Client: How does this nanobody sit on its target, the ribonuclease P protein component from a Rhodobiaceae bacterium?

Target: MSSLIKQKNSLDKQQRIERVVKRSDFIRASKTKPIISRGIILQIFKRGNEENPRYGITVTKKIGNAIIRNRIKRRLRHAIKQLLPKYGKSGYDYILIATNEIHNLTWKDILEEIVNALEGTSE

Starting nanobody: DVQLVESGGGLVQPGGSLRLSCAASESIAGIKLLAWYRQGPGEQRELVAVITSKGVTDYADSVKGRFTISRDNAKNMVYLLMSNLRPEDTAVYYCNRSENAPWGQGTQVTVSS

In silico complex, binder last:
């Protein structure tokens, strides 16, 4: 980790976690090797800059109706926003993709599976 | 198997505070997620608070702002600081790493005027 990144993290205790909005940025991340965990897939893209970490969430129509998809998005958004200040890196995009198994996960399970994916390890 | 032993419960008046402790039989440093649960009379066990290996916390809406979970990896302890207690917080409190892991005996918290 460069001294600039280290200095920024130590000085910016209220670092903002931003949302990926451009379709092209989602496509870019989809070309990376995915990290597969139970109920989620994580794609990580290094932008190569010092800007805040960003997150994106994909829940396709095969997962459920709009009510179900919005609930899943809210749960994933809450989890990733809580985790990225400690687990995320400046200049990176983190895209979470729900898989069908997510219906079998409790809130705690979702948090744990995202942590497993962010650390690059599986149990 | 990690054994988790809860303590620190008791009888307290509304508005009071308690700190619950959870002592682990083995190192907790490698455990990615630890949690407090509670089970009130005639109720299902519910998740109250979670803490990750790097100290990220989250809480049930009913306790947000009043409860604080923490972990001390050096002492193999997990804590739940409960403040501004309400009668509806009356429950047996458990700590665990997952719902599929063995449960301890819990510690009773009773909030009564």
């Amino acid at each position: 980790m460069s001294s600039l990144i280290k200095q920024k993290n130590s000085l910016d205790k209220q670092q903002r976690i931003e949302r990926v909005v451009k379709r092209s940025d989602f496509i870019r991340a989809s070309k990376t090797k995915p990290i597969i965990s139970r109920g989620i897939i994580l794609q990580i893209f290094k932008r190569g800059n010092e800007e805040n970490p960003r997150y994106g969430i994909t829940v396709t129509k095969k997962i459920g109706n709009a009510i179900i998809r919005n609930r899943i998005k809210r749960r994933l958004r809450h989890a990733i926003k809580q985790l990225l200040p400690k687990y995320g890196k400046s200049g990176y995009d983190y895209i979470l993709i729900a898989t069908n198994e997510i219906h079998n996960l409790t809130w705690k399970d979702i948090l744990e599976e995202i942590v497993n994916a962010l650390e690059g390890t599986s149990e | 198997d990690v054994q988790l032993v809860e303590s620190g419960g008791g009888l307290v008046q509304p508005g009071g505070s308690l700190r619950l402790s959870c002592a682990a039989s083995e190192s907790i440093a490698g455990i990615k997620l630890l949690a407090w649960y509670r089970q009130g009379p005639g109720e299902q066990r519910e998740l109250v608070a979670v803490i990750t290996s790097k100290g990220v916390t989250d809480y049930a809406d009913s306790v947000k702002g009043r409860f604080t979970i923490s972990r001390d990896n050096a002492k193999n302890m997990v804590y739940l600081l409960m403040s501004n207690l309400r009668p509806e917080d009356t429950a047996v409190y458990y700590c665990n790493r997952s719902e599929n892991a063995p449960w301890g005996q819990g510690t009773q918290v009773t909030v009564s005027s």

Consultant: All structures and binding effects here are computed, not measured. Numbering runs sequentially along each chain. The nanobody covers a mostly helical surface. In CDR1, its K32 forms a salt bridge with target E119, and L33 rests against K108 and E112. In CDR2, T52 and S53 hydrogen-bond to target Y87, while D58 reaches H78 and W107. CDR3 contributes R97, beside target K108. Each candidate is compared with the baseline, the best design so far.

Client: What does T52I in CDR2 do?

Consultant: It is predicted to bind more weakly. Isoleucine still touches target Y87 and V115, but lacks the hydroxyl that bonds to Y87. Binder K54 and V56 also lose contacts with that tyrosine, suggesting that threonine helps seat the loop.

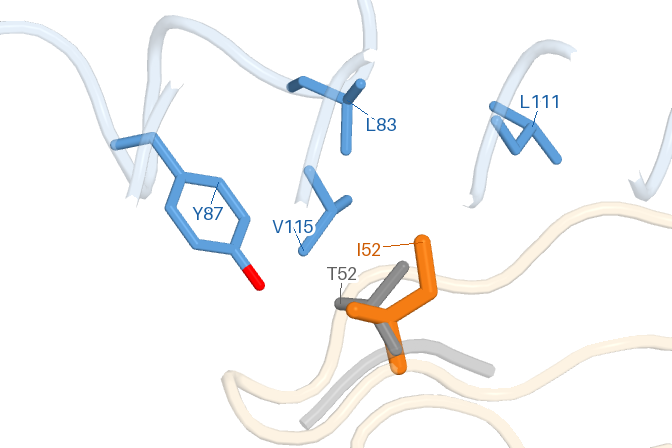
T52I near target L83, Y87, L111 and V115, with the old side chain gray, the new one orange and target residues blue. Each close-up shows one of several predicted models, with close polar atoms joined by dashes; the discussion ignores those that don't recur across predictions.

Client: And R97Y in CDR3?

Consultant: It ranks far worse. Arginine's position provides a backbone hydrogen bond with target K108, whereas the tyrosine candidate has no reliable placement. A backbone bond alone doesn't explain why the side chain matters.

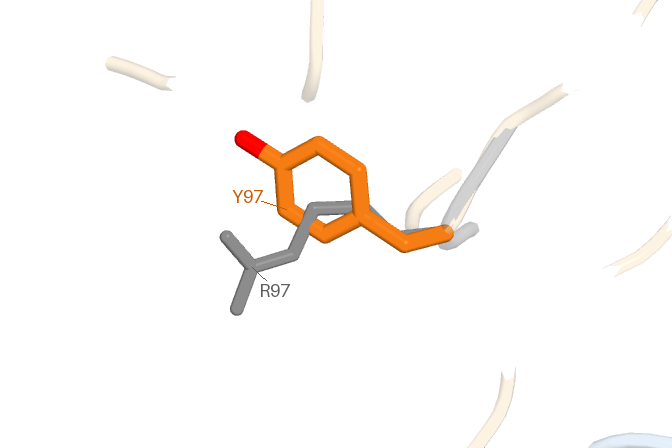
R97Y, overlaid on the earlier design's pose.

Client: What about L33I together with R97E?

Consultant: The pair is a much poorer predicted binder, with no dependable pose. It reshapes the side chain against target K108 and E112 and reverses the charge at binder position 97, so neither swap can be blamed individually.

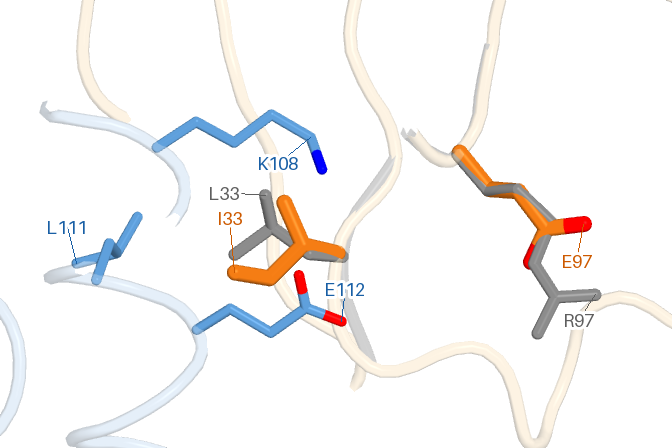
L33I and R97E, overlaid on the earlier pose, with target K108, L111 and E112.

Client: How does D58W fare?

Consultant: It is expected to enhance affinity and becomes the baseline. Tryptophan gives up the hydrogen bond to target H78 but stays against W107, where a broad ring may pack well. Elsewhere, binder L33 gains target V115 while T52 loses L111.

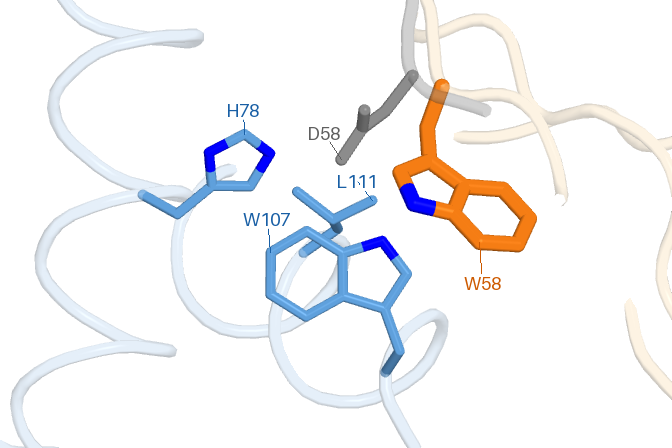
D58W with target H78, W107 and L111.

Client: What happens with S98F in CDR3?

Consultant: It is predicted to bind much more weakly. Serine only grazes target K108, and with phenylalanine the complex cannot be placed reliably. There may be too little room for a ring.

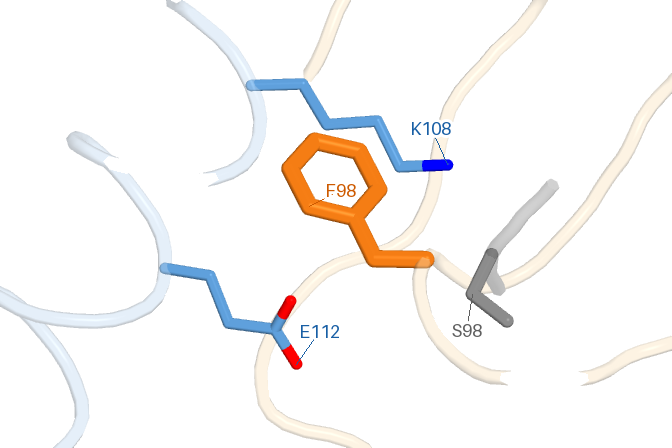
S98F with target K108 and E112.

Client: And L33F in CDR1?

Consultant: That ranks far worse. Leucine nestles among target K108, L111, E112 and V115, while phenylalanine yields no trustworthy pose. Being hydrophobic apparently isn't enough if the shape differs.

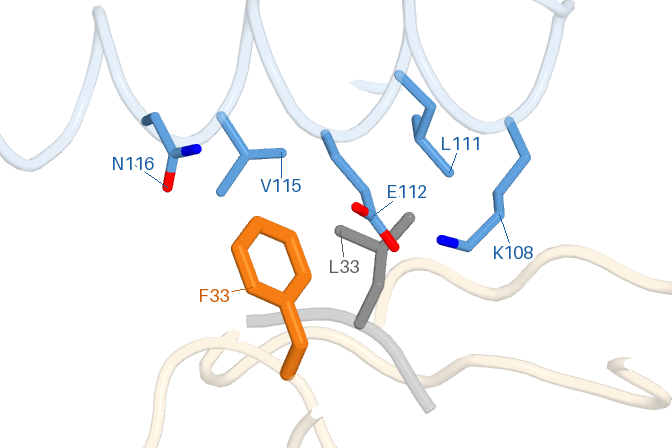
L33F with target K108, L111, E112, V115 and N116.

Client: What about L33M?

Consultant: It is expected to reduce affinity. Methionine keeps target L111 and E112 but loses K108 and V115, and binder K32 also leaves V115. An unbranched chain probably fills this space less well.

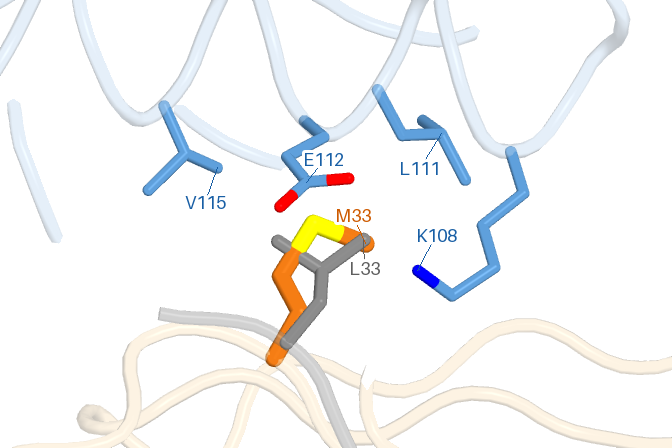
L33M with target K108, L111, E112 and V115.

Client: And L33N?

Consultant: It is a far poorer predicted binder, without a settled pose. Asparagine is near leucine in size, but its polar amide likely suits target L111 and V115 poorly.

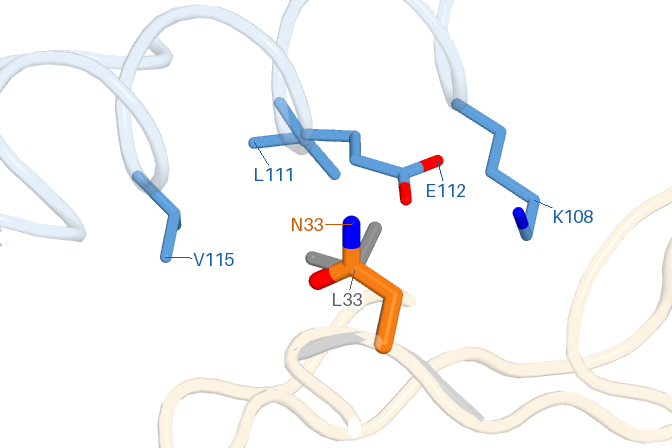
L33N, overlaid on the earlier pose, with target K108, L111, E112 and V115.

Client: What does R97D do?

Consultant: It ranks worse. The backbone hydrogen bond with target K108 disappears, and aspartate merely brushes that lysine. Opposite charges don't guarantee a salt bridge.

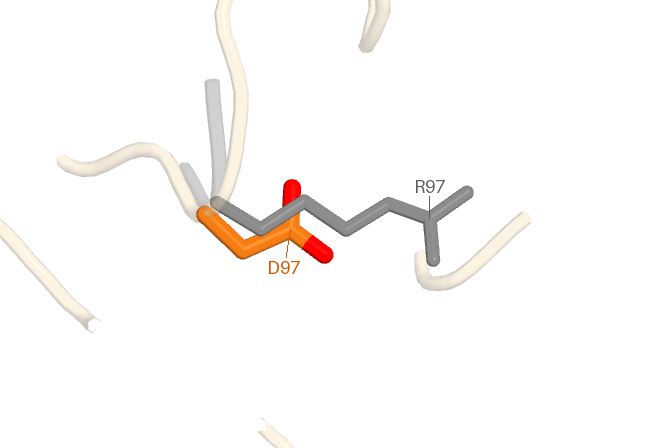
Close-up of R97D.

Client: How about A35Q in CDR1?

Consultant: It is predicted to bind more weakly. Glutamine touches target K108 as alanine does, but binder L47 and R97 lose their contacts with K108, and L33 loses V115. The longer chain may crowd its neighbours.

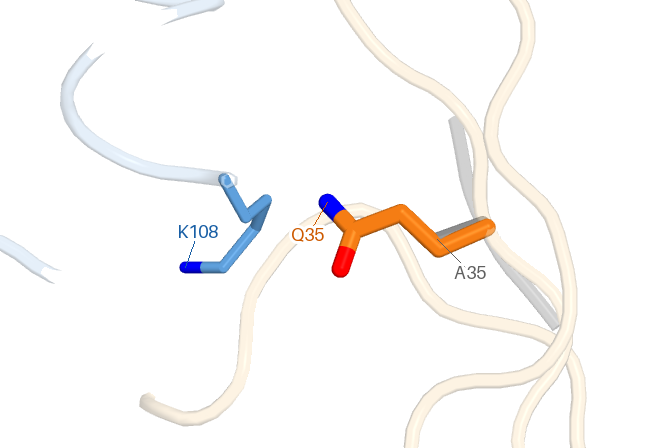
A35Q with target K108.

Client: And T52L?

Consultant: It is expected to reduce affinity sharply, and no reliable pose emerges. Like isoleucine, leucine adds bulk and removes the hydroxyl that bonds to target Y87, which suggests a need for something small and polar.

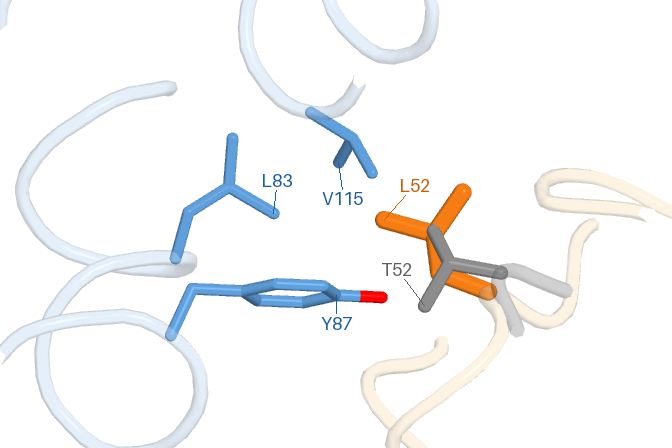
T52L with target L83, Y87 and V115.

Client: What about S53D in CDR2?

Consultant: It is predicted to bind more tightly, so it joins W58 in the baseline. Aspartate keeps the hydrogen bond to target Y87, perhaps as a stronger acceptor. However, it trades serine's bond to E119 for a like-charge approach, and binder K32 loses target N116. The contacts don't readily explain the gain.

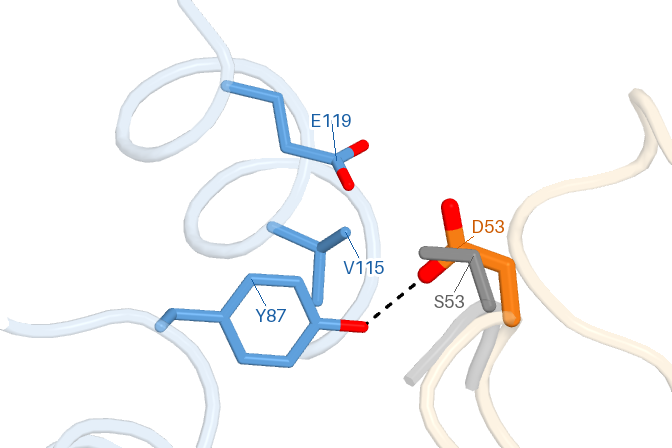
S53D with target Y87, V115 and E119.

Client: How does L33V do?

Consultant: It ranks worse. Valine retains target K108 and E112 but loses L111 and V115, plausibly because it is shorter. Binder T52 picks up V115, apparently without making up the difference.

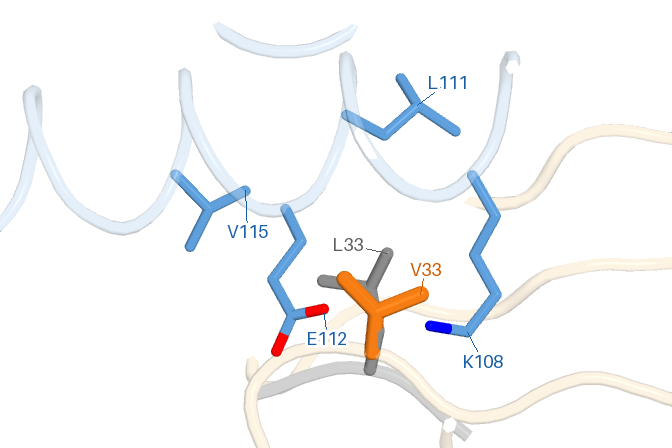
L33V with target K108, L111, E112 and V115.

Client: And L33V combined with W58D?

Consultant: Together they make a better predicted binder, and both carry into the baseline. Valine again touches target K108 and E112. The restored aspartate hydrogen-bonds to H78 and W107 while resting against the latter, and binder T52 regains L111. Since valine alone ranks worse, W58D tips the balance here, although tryptophan ranks better in the earlier setting. The preference at 58 seems to depend on the rest of the interface.

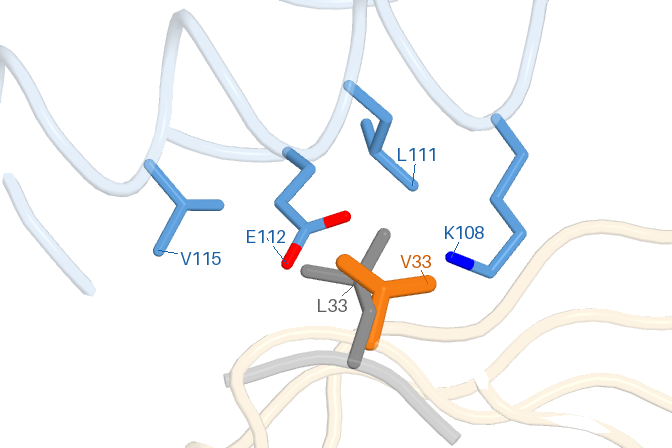
The L33V swap of this pair, with target K108, L111, E112 and V115.

Client: What does N96S in CDR3 change?

Consultant: It ranks about the same, so N96 stays. Asparagine has no persistent target contact and serine only skims K108, so probably little is at stake.

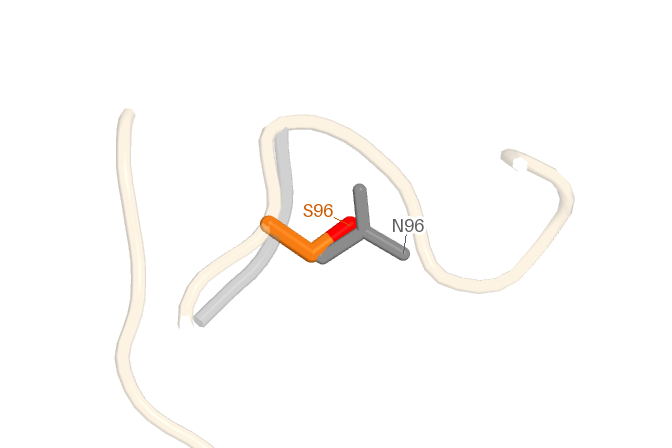
Close-up of N96S.

Client: And V33A?

Consultant: It is predicted to bind far more weakly, with no dependable placement. A lone methyl group probably cannot replace valine's packing against target K108 and E112.

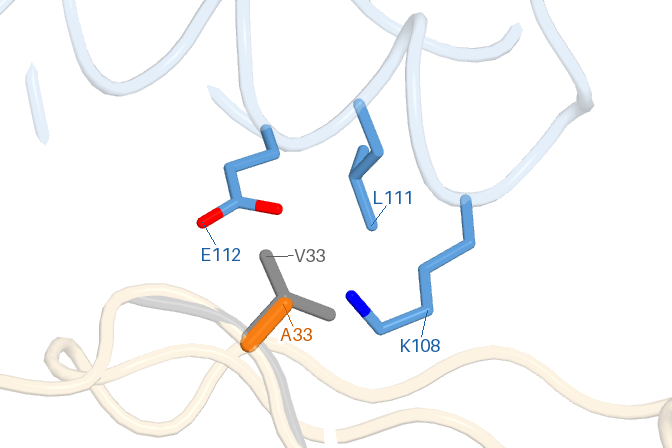
V33A, overlaid on the earlier pose, with target K108, L111 and E112.

Client: What about D58E?

Consultant: Predicted affinity is essentially unchanged, and D58 stays. Glutamate keeps the hydrogen bond to target H78 and lies against both H78 and W107, but loses the bond to W107. Binder L47 and V50 gain contact with W107, which may compensate.

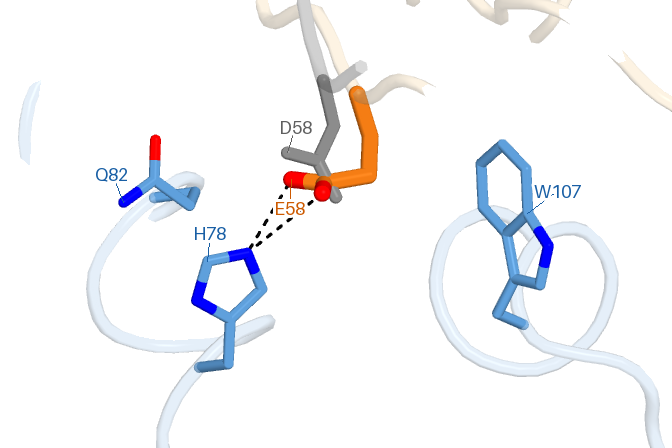
D58E with target H78, Q82 and W107.

Client: Which design is best overall?

Consultant: The one carrying L33V and S53D, with position 58 back at aspartate. It ranks far better than the start, and its predicted interface is confident.

Final nanobody: DVQLVESGGGLVQPGGSLRLSCAASESIAGIKVLAWYRQGPGEQRELVAVITDKGVTDYADSVKGRFTISRDNAKNMVYLLMSNLRPEDTAVYYCNRSENAPWGQGTQVTVSS

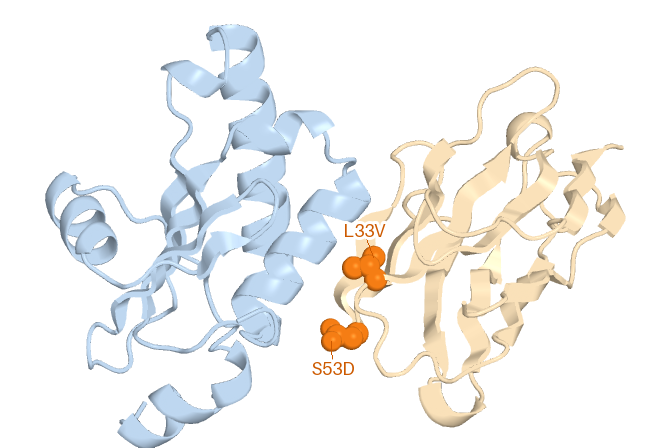
The final complex, with the target pale blue, the binder pale orange and the L33V and S53D side chains as orange spheres.

Client: So what does this target want from a binder?

Consultant: The predictions favor a CDR2 fitted around target Y87, with threonine at 52 and aspartate at 53 hydrogen-bonding to it, and K54 and V56 lying alongside. At binder 58, either acidic residue serves against target H78 and W107, while tryptophan's benefit depends on context.

Along the target helix from K108 to E119, they favor a medium-sized, branched hydrophobic residue at binder 33: leucine, or valine when accompanied by D53 and D58. Binder K32 supplies the salt bridge to E119, though no swap tests it. A35 and S98 are best left small, and R97 retained.

They argue against larger hydrophobic residues at 52, glutamine at 35, phenylalanine at 98, tyrosine or aspartate at 97, and phenylalanine, methionine, asparagine or alanine at 33.